# Minibinder against the head-tail joining protein from Sphingomonas

The target is the head-tail joining protein from Sphingomonas; the sequence shown may be one domain of it.

Target sequence: MGFSERRRFLVDAGFEEFGEPAEYIDVTAGTKLPVVIRRRDRDEEDRFGNVSIKSRSIIFRVRSWQVRQPQPGDLIEVSGGDLAGLYEVRPDPMLDAKGVWDCPVERRAQ

Starting binder sequence, the first parent sequence: PDFDEDDIVDKVEDKLEVVLDEIAKKVLPNGSDEVKDILVLILIKVVMKIVKKVIEALKKMLEN

Modelled complex:
């Protein structure tokens, strides 16, 4: 087993043990794809003149071999748990060195 | 203070990759053997289950 295969198995095992089942909705194609996501929180700091506002935003991590290129405006529907609901992918998803997309998301009303 | 479960898991993945690479070079010098590959995969799964139990224990401690 080569280095790249071992890395993929490591990432897959992490998602299997710690991930949440979800559906990725490609809005342009009108398709749904079962995925596993992992939640990551990101602290953000927004400045308005001399005022600094700190907030925590939600990142959904998804493997690039499940979703090749997530797009802003696509949807992720989480089926259960504390995160159950519908989320919209926001600009800009970022791919990390392990092949995992960090997708900023916002919860949507249904 | 919160801990970030995903950050812990991500760091475990990074360190385990390094350890497995060293094991493959030192313990299994003849390259890919189907048995050796199976053992590496089992080790990965075992480590992830242990990390999950540790994280669960940490969460329980923080609830109190």

Every structure here is a computed model, and every statement about binding rests on computed interface scores, not on laboratory measurements.

## 1. L20F/D21A/V51L

This mutant combines L20F and D21A on helix 1 of the binder with V51L on helix 2, and together they are computed to be unfavorable. In the parent sequence, L20 rests against the target's R6 and L10, while D21 sits against F3 and forms a salt bridge with R6. F20 has no lasting contact with the target, and A21 only grazes R6. L51 still covers the target's F18, as V51 does, but the salt bridge from the binder's K52 to the target's E17 disappears. Losing a negative charge beside R6 probably hurts, though the three swaps can't be separated. The parent sequence stays.

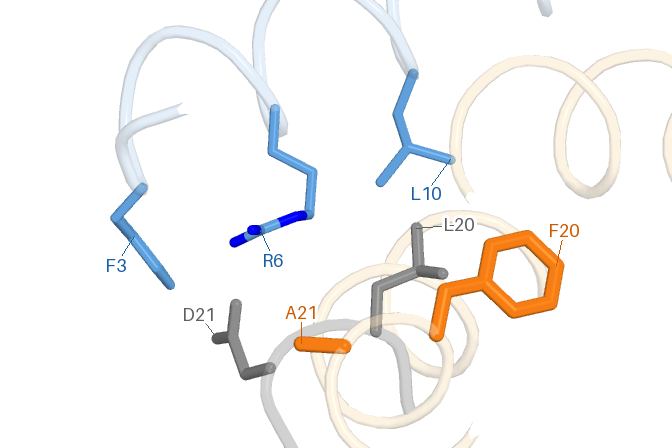
Close-up of L20F and D21A near the target's F3, R6 and L10, with the old side chains in gray, the new ones in orange and the target's residues in blue. Only one of the repeated predictions is pictured each time, with dashes for its possible hydrogen bonds; only those that persist from model to model count as bonds in the text.

## 2. L41Q/K45L

Two helix 2 swaps, L41Q and K45L, come together here, and computed binding goes up. Q41 keeps the contacts L41 has with the target's M1 and F9. K45 forms a salt bridge with the target's E16; L45 gives that up and lies against F9 instead. On helix 1, L20 moves off R6 and D21 off F3. A likely reason for the gain is that a greasy leucine suits the aromatic F9, but the pair is only tested as a pair. This mutant becomes the parent sequence.

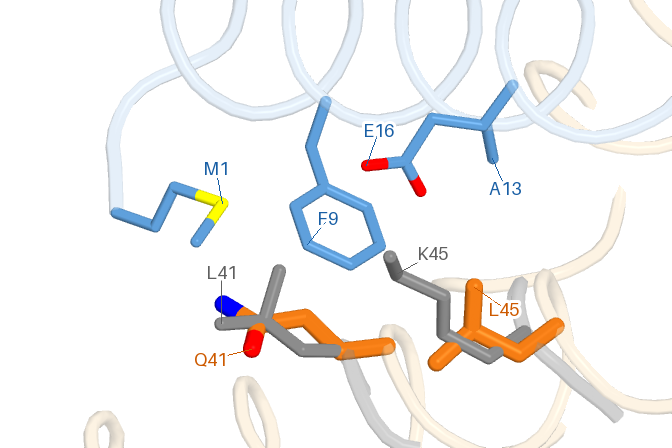
Close-up of L41Q and K45L near the target's M1, F9, A13 and E16.

## 3. E5L/I55Y

E5L lies near the start of helix 1 and I55Y toward the end of helix 2; predicted binding is essentially unchanged. Both original side chains touch the target's F18. L5 keeps that contact, whereas Y55 has no stable contact with the target at all. The contacts don't show why losing one of them costs so little; perhaps the remaining neighbors cover F18 well enough. The parent sequence is kept.

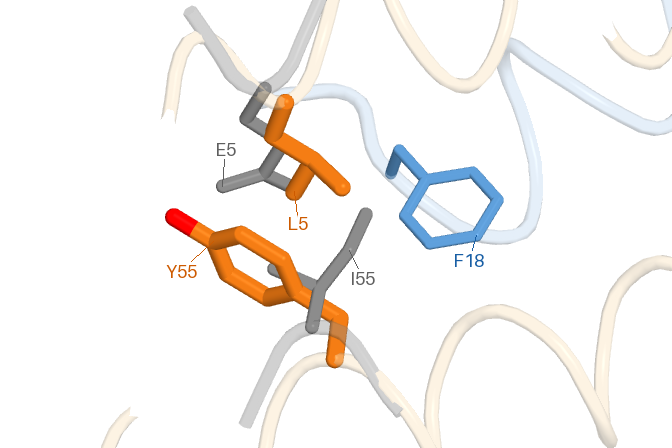
Close-up of E5L and I55Y around the target's F18.

## 4. E13I/Q41F

Here E13I on helix 1 is paired with Q41F on helix 2, and the mutant is predicted to diminish binding. E13 forms salt bridges with the target's R38 and K98; I13 can only rest against K98. F41 touches M1 and F9, just as Q41 does. Around them, L20 and D21 gain contacts with the target's R6, L10 and F3, but D10 loses its backbone hydrogen bond to K98, and M48 and K52 move away from the target's E17. The loss of a negative charge between two basic residues is the plausible cause, though Q41F may share in it. The parent sequence is unchanged.

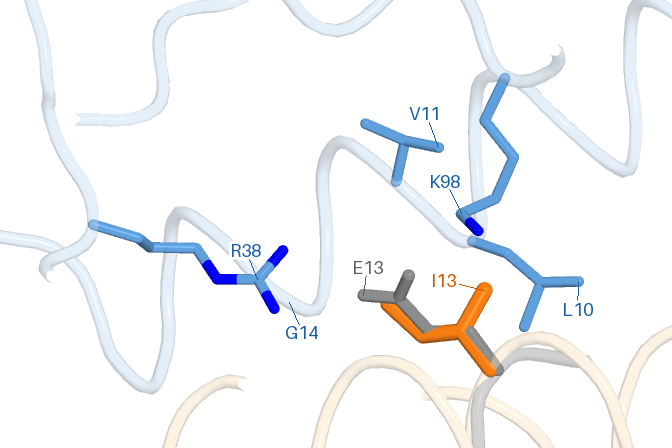
Close-up of E13I with the target's L10, V11, G14, R38 and K98.

## 5. I44A

The single swap I44A, in the middle of helix 2, makes predicted binding much weaker. I44 fills space against the target's F9 and L10, while A44 reaches only L10. Its neighbors shift as well: D37 loses its hydrogen bond to the backbone of the target's M1 and comes near the target's E5, which is also negative, Q41 leaves M1, and L45 moves from F9 to A13. The small alanine side chain probably leaves this greasy patch poorly filled. The parent sequence stays as it is.

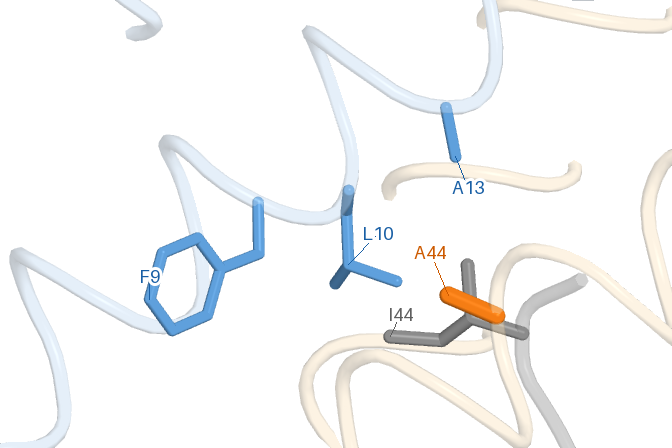
Close-up of I44A against the target's F9, L10 and A13.

## 6. D4Y/D37N/V51R

Three swaps are made at once: D4Y in the loop before helix 1, and D37N and V51R on helix 2. The mutant is computed to be unfavorable. Y4 settles against the target's R39, which D4 only brushes. D37 has a hydrogen bond to the backbone of M1 and a salt bridge with R6; N37 keeps only a hydrogen bond to R6. R51 still touches F18 but brings a positive charge near the target's R38. The binder's E5 turns from F18 to salt bridges with R38 and R61, while D6 loses its salt bridge with R38. Less favorable charge pairing could explain the drop, but no one swap can be blamed. The parent sequence is retained.

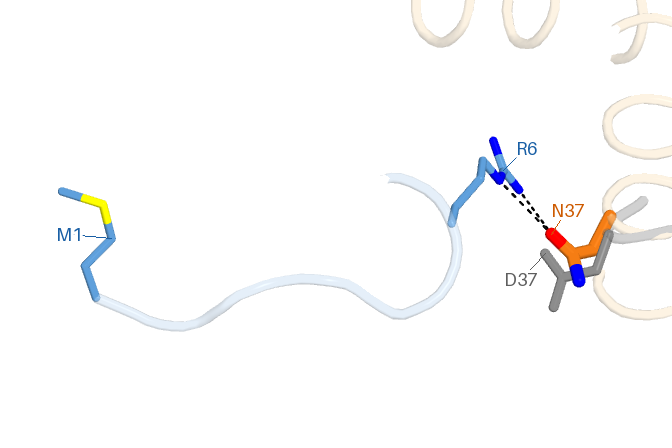
Close-up of D37N near the target's M1 and R6.

## 7. E17L

One swap on helix 1, E17L, is predicted to boost binding. The binder's E17 lies along the target's R7 and L10 and forms a salt bridge with R7. L17 gives up the charge pair but covers F3 as well as R7 and L10. Nearby, D21 touches F3, M48 reaches L10, and K49 rests against the target's own E17. Greasy contact with F3 and L10 seems to be worth more here than the salt bridge. L17 is carried forward in the new parent sequence.

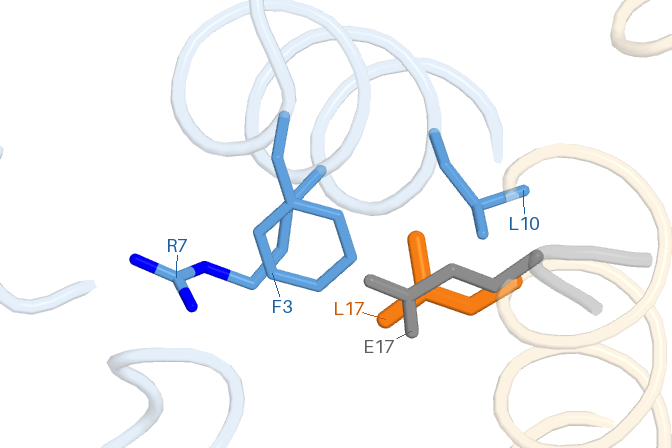
Close-up of E17L beside the target's F3, R7 and L10.

## 8. L20S/K52R

L20S on helix 1 is joined by K52R on helix 2, and predicted binding is weaker. L20 touches the target's R6 in the current parent sequence, and S20 has no lasting contact. R52 does all that K52 does: it covers the target's E17 and F18 and keeps the salt bridge with E17. L17 picks up R6, but D21 comes away from F3 and K49 from the target's E17. With position 52 so little altered, the short serine is the likelier culprit, although the pair isn't split. The parent sequence is not replaced.

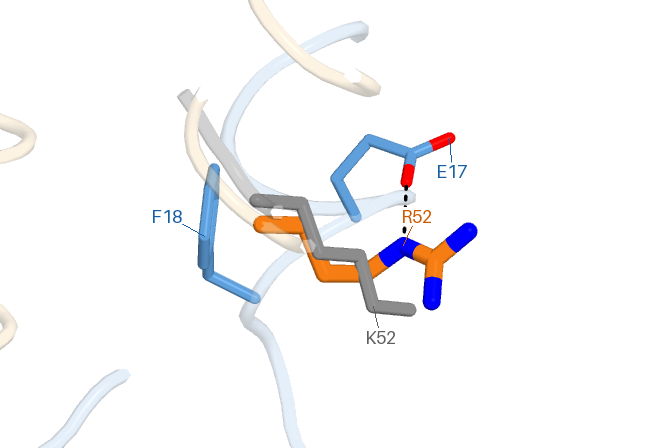
Close-up of K52R with the target's E17 and F18.

## 9. I44T

I44T returns to the middle of helix 2, and computed binding goes down. T44 still touches both F9 and L10 of the target, and D37 even gains a salt bridge with R6. Against that, D21 loses F3 and M48 loses L10. The contact at position 44 survives in name, so the likely problem is quality: threonine is more polar than isoleucine and offers less greasy surface. The parent sequence stands.

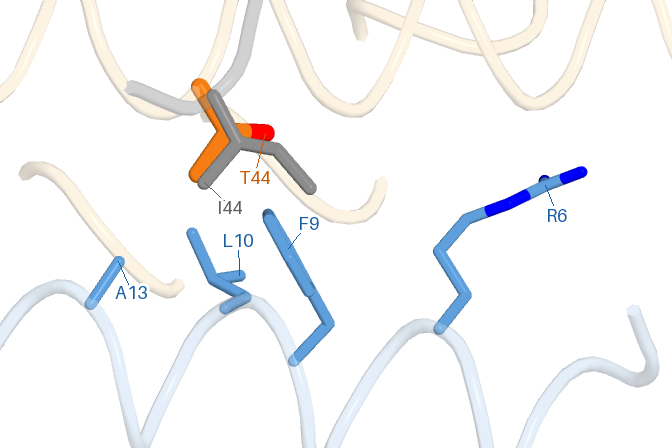
Close-up of I44T with the target's R6, F9, L10 and A13.

## 10. D6S

Near the start of helix 1, the lone swap D6S is computed to be unfavorable. D6 forms salt bridges with three target arginines, R38, R40 and R61. S6 replaces them with hydrogen bonds to R38 and to the backbone of R39, plus a backbone hydrogen bond to R38, and stays against R40. D10 gains a salt bridge with R38 but loses its backbone hydrogen bond to K98. Serine has no charge to offer this strongly basic patch, which probably outweighs its new hydrogen bonds. The parent sequence holds.

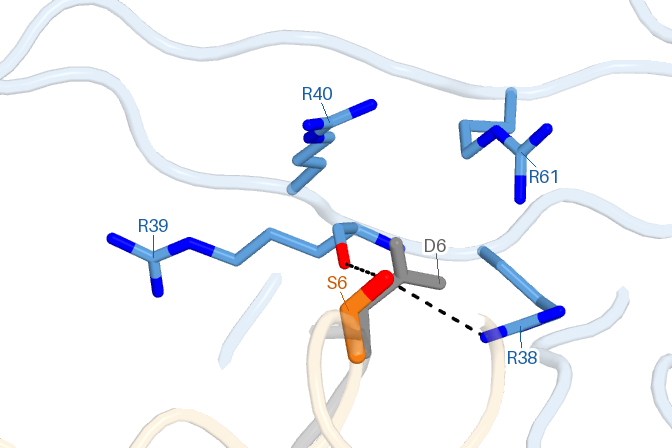
Close-up of D6S among the target's R38, R39, R40 and R61.

## 11. D6Q/K52Y

D6Q on helix 1 and K52Y on helix 2 make up this mutant, which is predicted to diminish binding. Q6 forms hydrogen bonds to R38 and to the backbone of the target's F18, but the salt bridges of D6 are gone. Y52 still covers the target's E17 and F18, without the salt bridge K52 has with E17. D10 gains R38 and loses both its salt bridge and its backbone hydrogen bond to K98. Each swap removes a charge that is paired in the parent sequence, a reasonable explanation that leaves their shares unknown. The parent sequence remains.

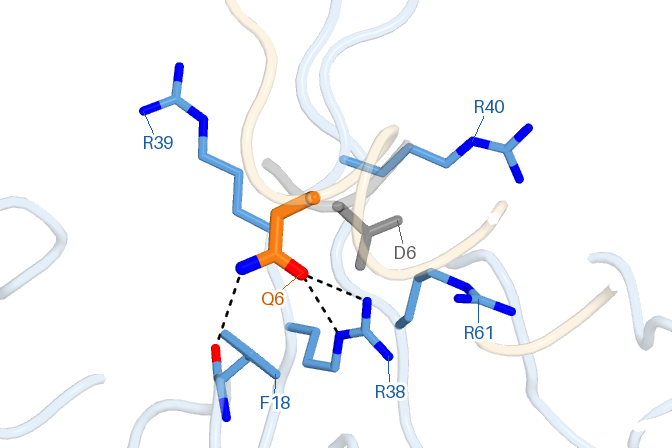
Close-up of D6Q near the target's F18, R38, R39, R40 and R61.

## 12. I44S/I55F

Both swaps are on helix 2, I44S in its middle and I55F toward its end, and with them predicted binding is weaker. S44 still touches the target's F9 and L10, and F55 still touches F18. D33 and D37 gain salt bridges with R6, but D37 drops its hydrogen bond to the backbone of M1, and E13 and L16 come away from L10. Small, polar serine is probably a poor filler for the greasy patch, though I55F may contribute. The parent sequence is kept.

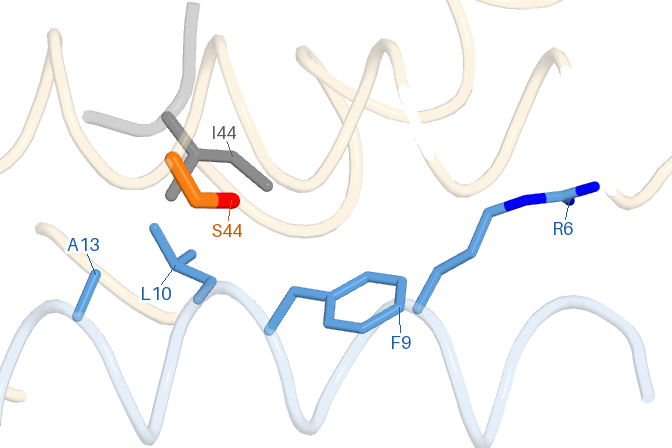
Close-up of I44S with the target's R6, F9, L10 and A13.

## 13. E5K/A24R/L58I

E5K and A24R on helix 1 are combined with L58I near the end of helix 2, and the predictions show no real change. K5 brushes the target's F18 just as E5 does. R24 comes near the target's R6, an unfavorable pairing of like charges, while position 58 has no lasting contact with the target before or after. Swaps with so little contact at stake would be expected to matter little. The parent sequence stays.

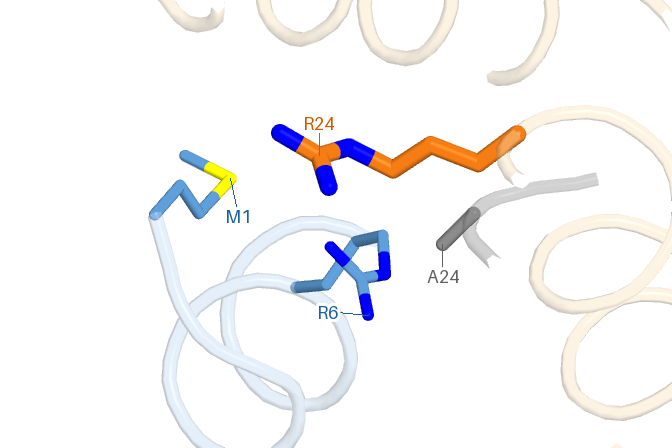
Close-up of A24R near the target's M1 and R6.

## 14. Q41R

With the single swap Q41R on helix 2, predicted binding holds level. R41 rests against the target's M1 and F9, exactly as Q41 does, and the only contact lost is that of D21 with F3. The longer, charged side chain seems to be tolerated because it keeps the same two neighbors. The parent sequence is not changed.

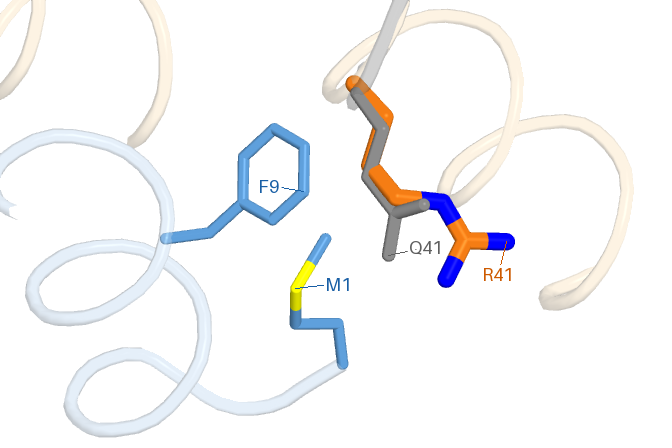
Close-up of Q41R beside the target's M1 and F9.

## 15. D37V

D37V, at the start of helix 2, is computed to make little difference. D37 has a side-chain hydrogen bond to the backbone of the target's M1; V37 loses it but still rests against M1. E13 also comes away from L10, and V40 from R6. The remaining contact with M1 may make up for the lost hydrogen bond, though the contacts alone don't settle it. The parent sequence is retained.

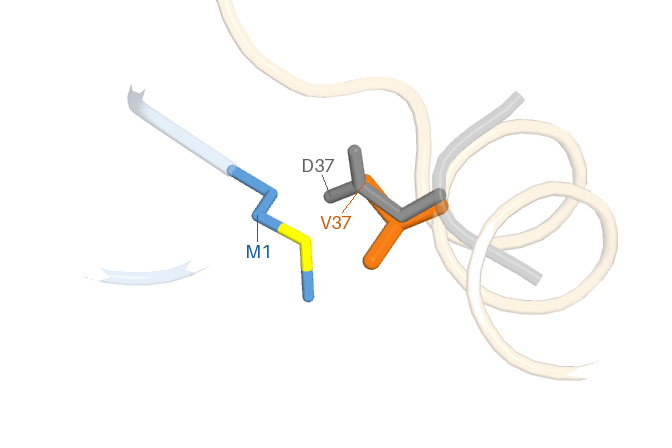
Close-up of D37V at the target's M1.

## 16. D14S/L17S

Two helix 1 swaps, D14S and L17S, are made together, and computed binding goes down sharply. D14 forms a salt bridge with the target's K98, and S14 makes no lasting contact. L17 covers F3, R7 and L10; S17 merely grazes R7 and L10. D10 also loses its backbone hydrogen bond to K98, and M48 its contact with L10. The mutant gives up a charge pair and a greasy contact at once, which fits a large loss without dividing it between them. The parent sequence stands.

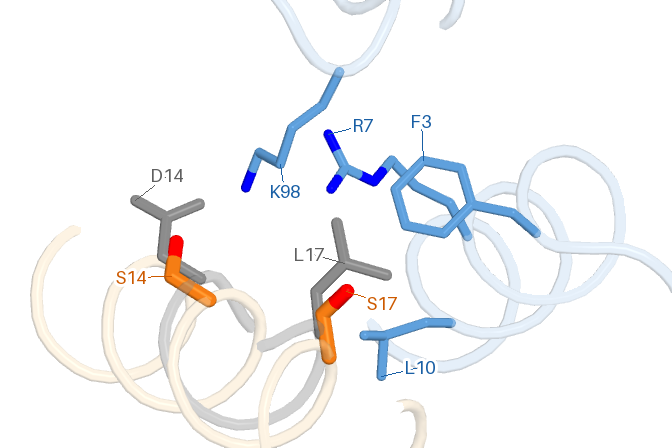
Close-up of D14S and L17S with the target's F3, R7, L10 and K98.

## 17. D7E/A24R/L39I

This mutant carries D7E and A24R on helix 1 and L39I on helix 2, and as a set they are computed to be favorable. E7 lies against the target's R40, which D7 only grazes. R24 again sits near R6 with a like charge, L39I is away from the target, and D21 loses F3. The longer acid reaching a basic residue is the one visible gain, but the contacts don't fully explain the result. All three swaps enter the parent sequence.

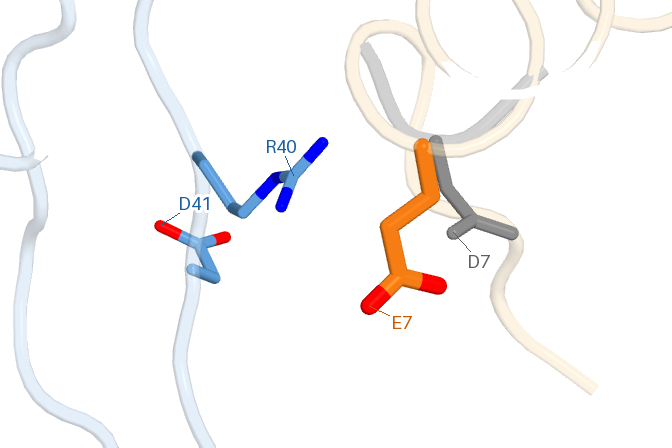
Close-up of D7E near the target's R40 and D41.

## 18. L20D/V35I

L20D on helix 1 is tested with V35I on helix 2, and predicted binding is stronger. L20 has no stable contact in the current parent sequence; D20 forms a salt bridge with the target's R6. R24 now rests against R6 too, while V40 leaves R6 and M48 leaves L10. Position 35 has no lasting contact with the target either way. The new pairing of opposite charges is the likely source of the gain, though V35I can't be ruled out. Both swaps join the parent sequence.

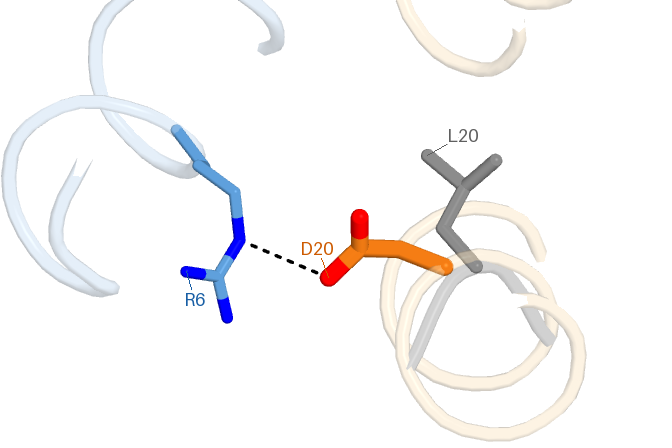
Close-up of L20D beside the target's R6.

## 19. D6E

At position 6 on helix 1, the single swap D6E leaves predicted binding about where it is. E6 lies against R38, R39, R40 and R61 of the target and keeps salt bridges with R38 and R61, but not the one with R40. Elsewhere D4 loses its hydrogen bond to the backbone of D41, E5 its contact with F18, and V9 its contact with R38. Keeping the negative charge probably limits the cost. The parent sequence is unchanged.

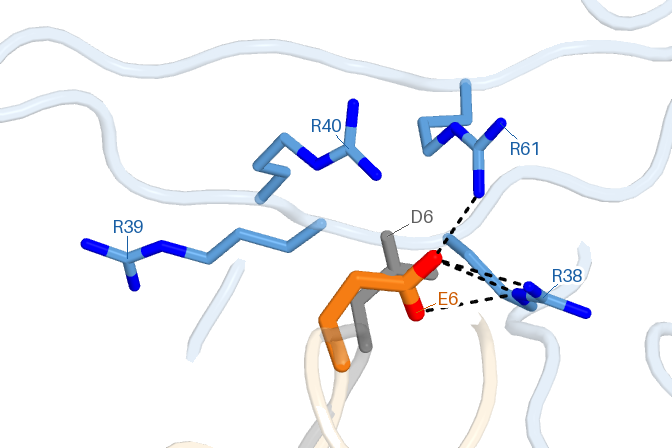
Close-up of D6E among the target's R38, R39, R40 and R61.

## The best design

The best design is the mutant from trial 18. It differs from the starting binder by D7E/E17L/L20D/A24R/V35I/L39I/L41Q/K45L, and its predicted binding is far stronger.

Final binder sequence: PDFDEDEIVDKVEDKLLVVDDEIRKKVLPNGSDEIKDIIVQILILVVMKIVKKVIEALKKMLEN

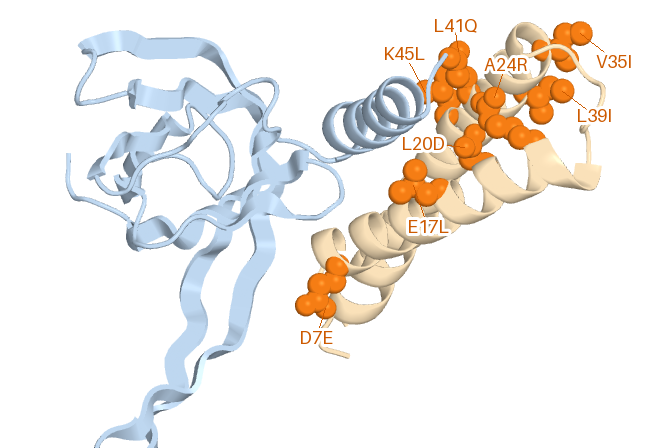
The whole final complex, with the target in pale blue, the binder in pale orange and the side chains that differ from the start as orange spheres.

## What this target wants from a binder

The predictions favor a binder with two kinds of surface: greasy side chains for the target's F3, F9, L10 and F18, and acids for its many basic residues.

Position 44 is the clearest greasy site. Isoleucine outranks alanine and threonine in single swaps, and serine also falls short in a pair. Position 17 favors leucine over glutamate, and serine there belongs to a pair that loses badly. Leucine at 45 looks useful against F9, but it is only tested alongside L41Q.

Among the charged sites, position 6 wants an acid facing R38, R40 and R61. Aspartate and glutamate come out about equal, serine is worse, and glutamine is worse in a pair. Acids at 13 and 14 probably help near K98, and aspartate at 20 probably helps beside R6, but each of these rests on combined swaps. D10 makes salt bridges with R40, R61 and K98 and is never changed, so its value is untested.

Other positions are more forgiving. Glutamine and arginine do equally well at 41, and valine matches aspartate at 37. Changes at 5 appear only in mutants that hold level. A24R appears in one level mutant and one improved one, so its own effect is unclear, as are those of the swaps at 51, 52 and 55.

What to avoid, then, is shrinking or adding polarity to the side chain at 44, and removing the negative charge at 6. It also seems wise not to put a small polar residue at 17, or to give up acids near R6 and K98 without a clear gain in return.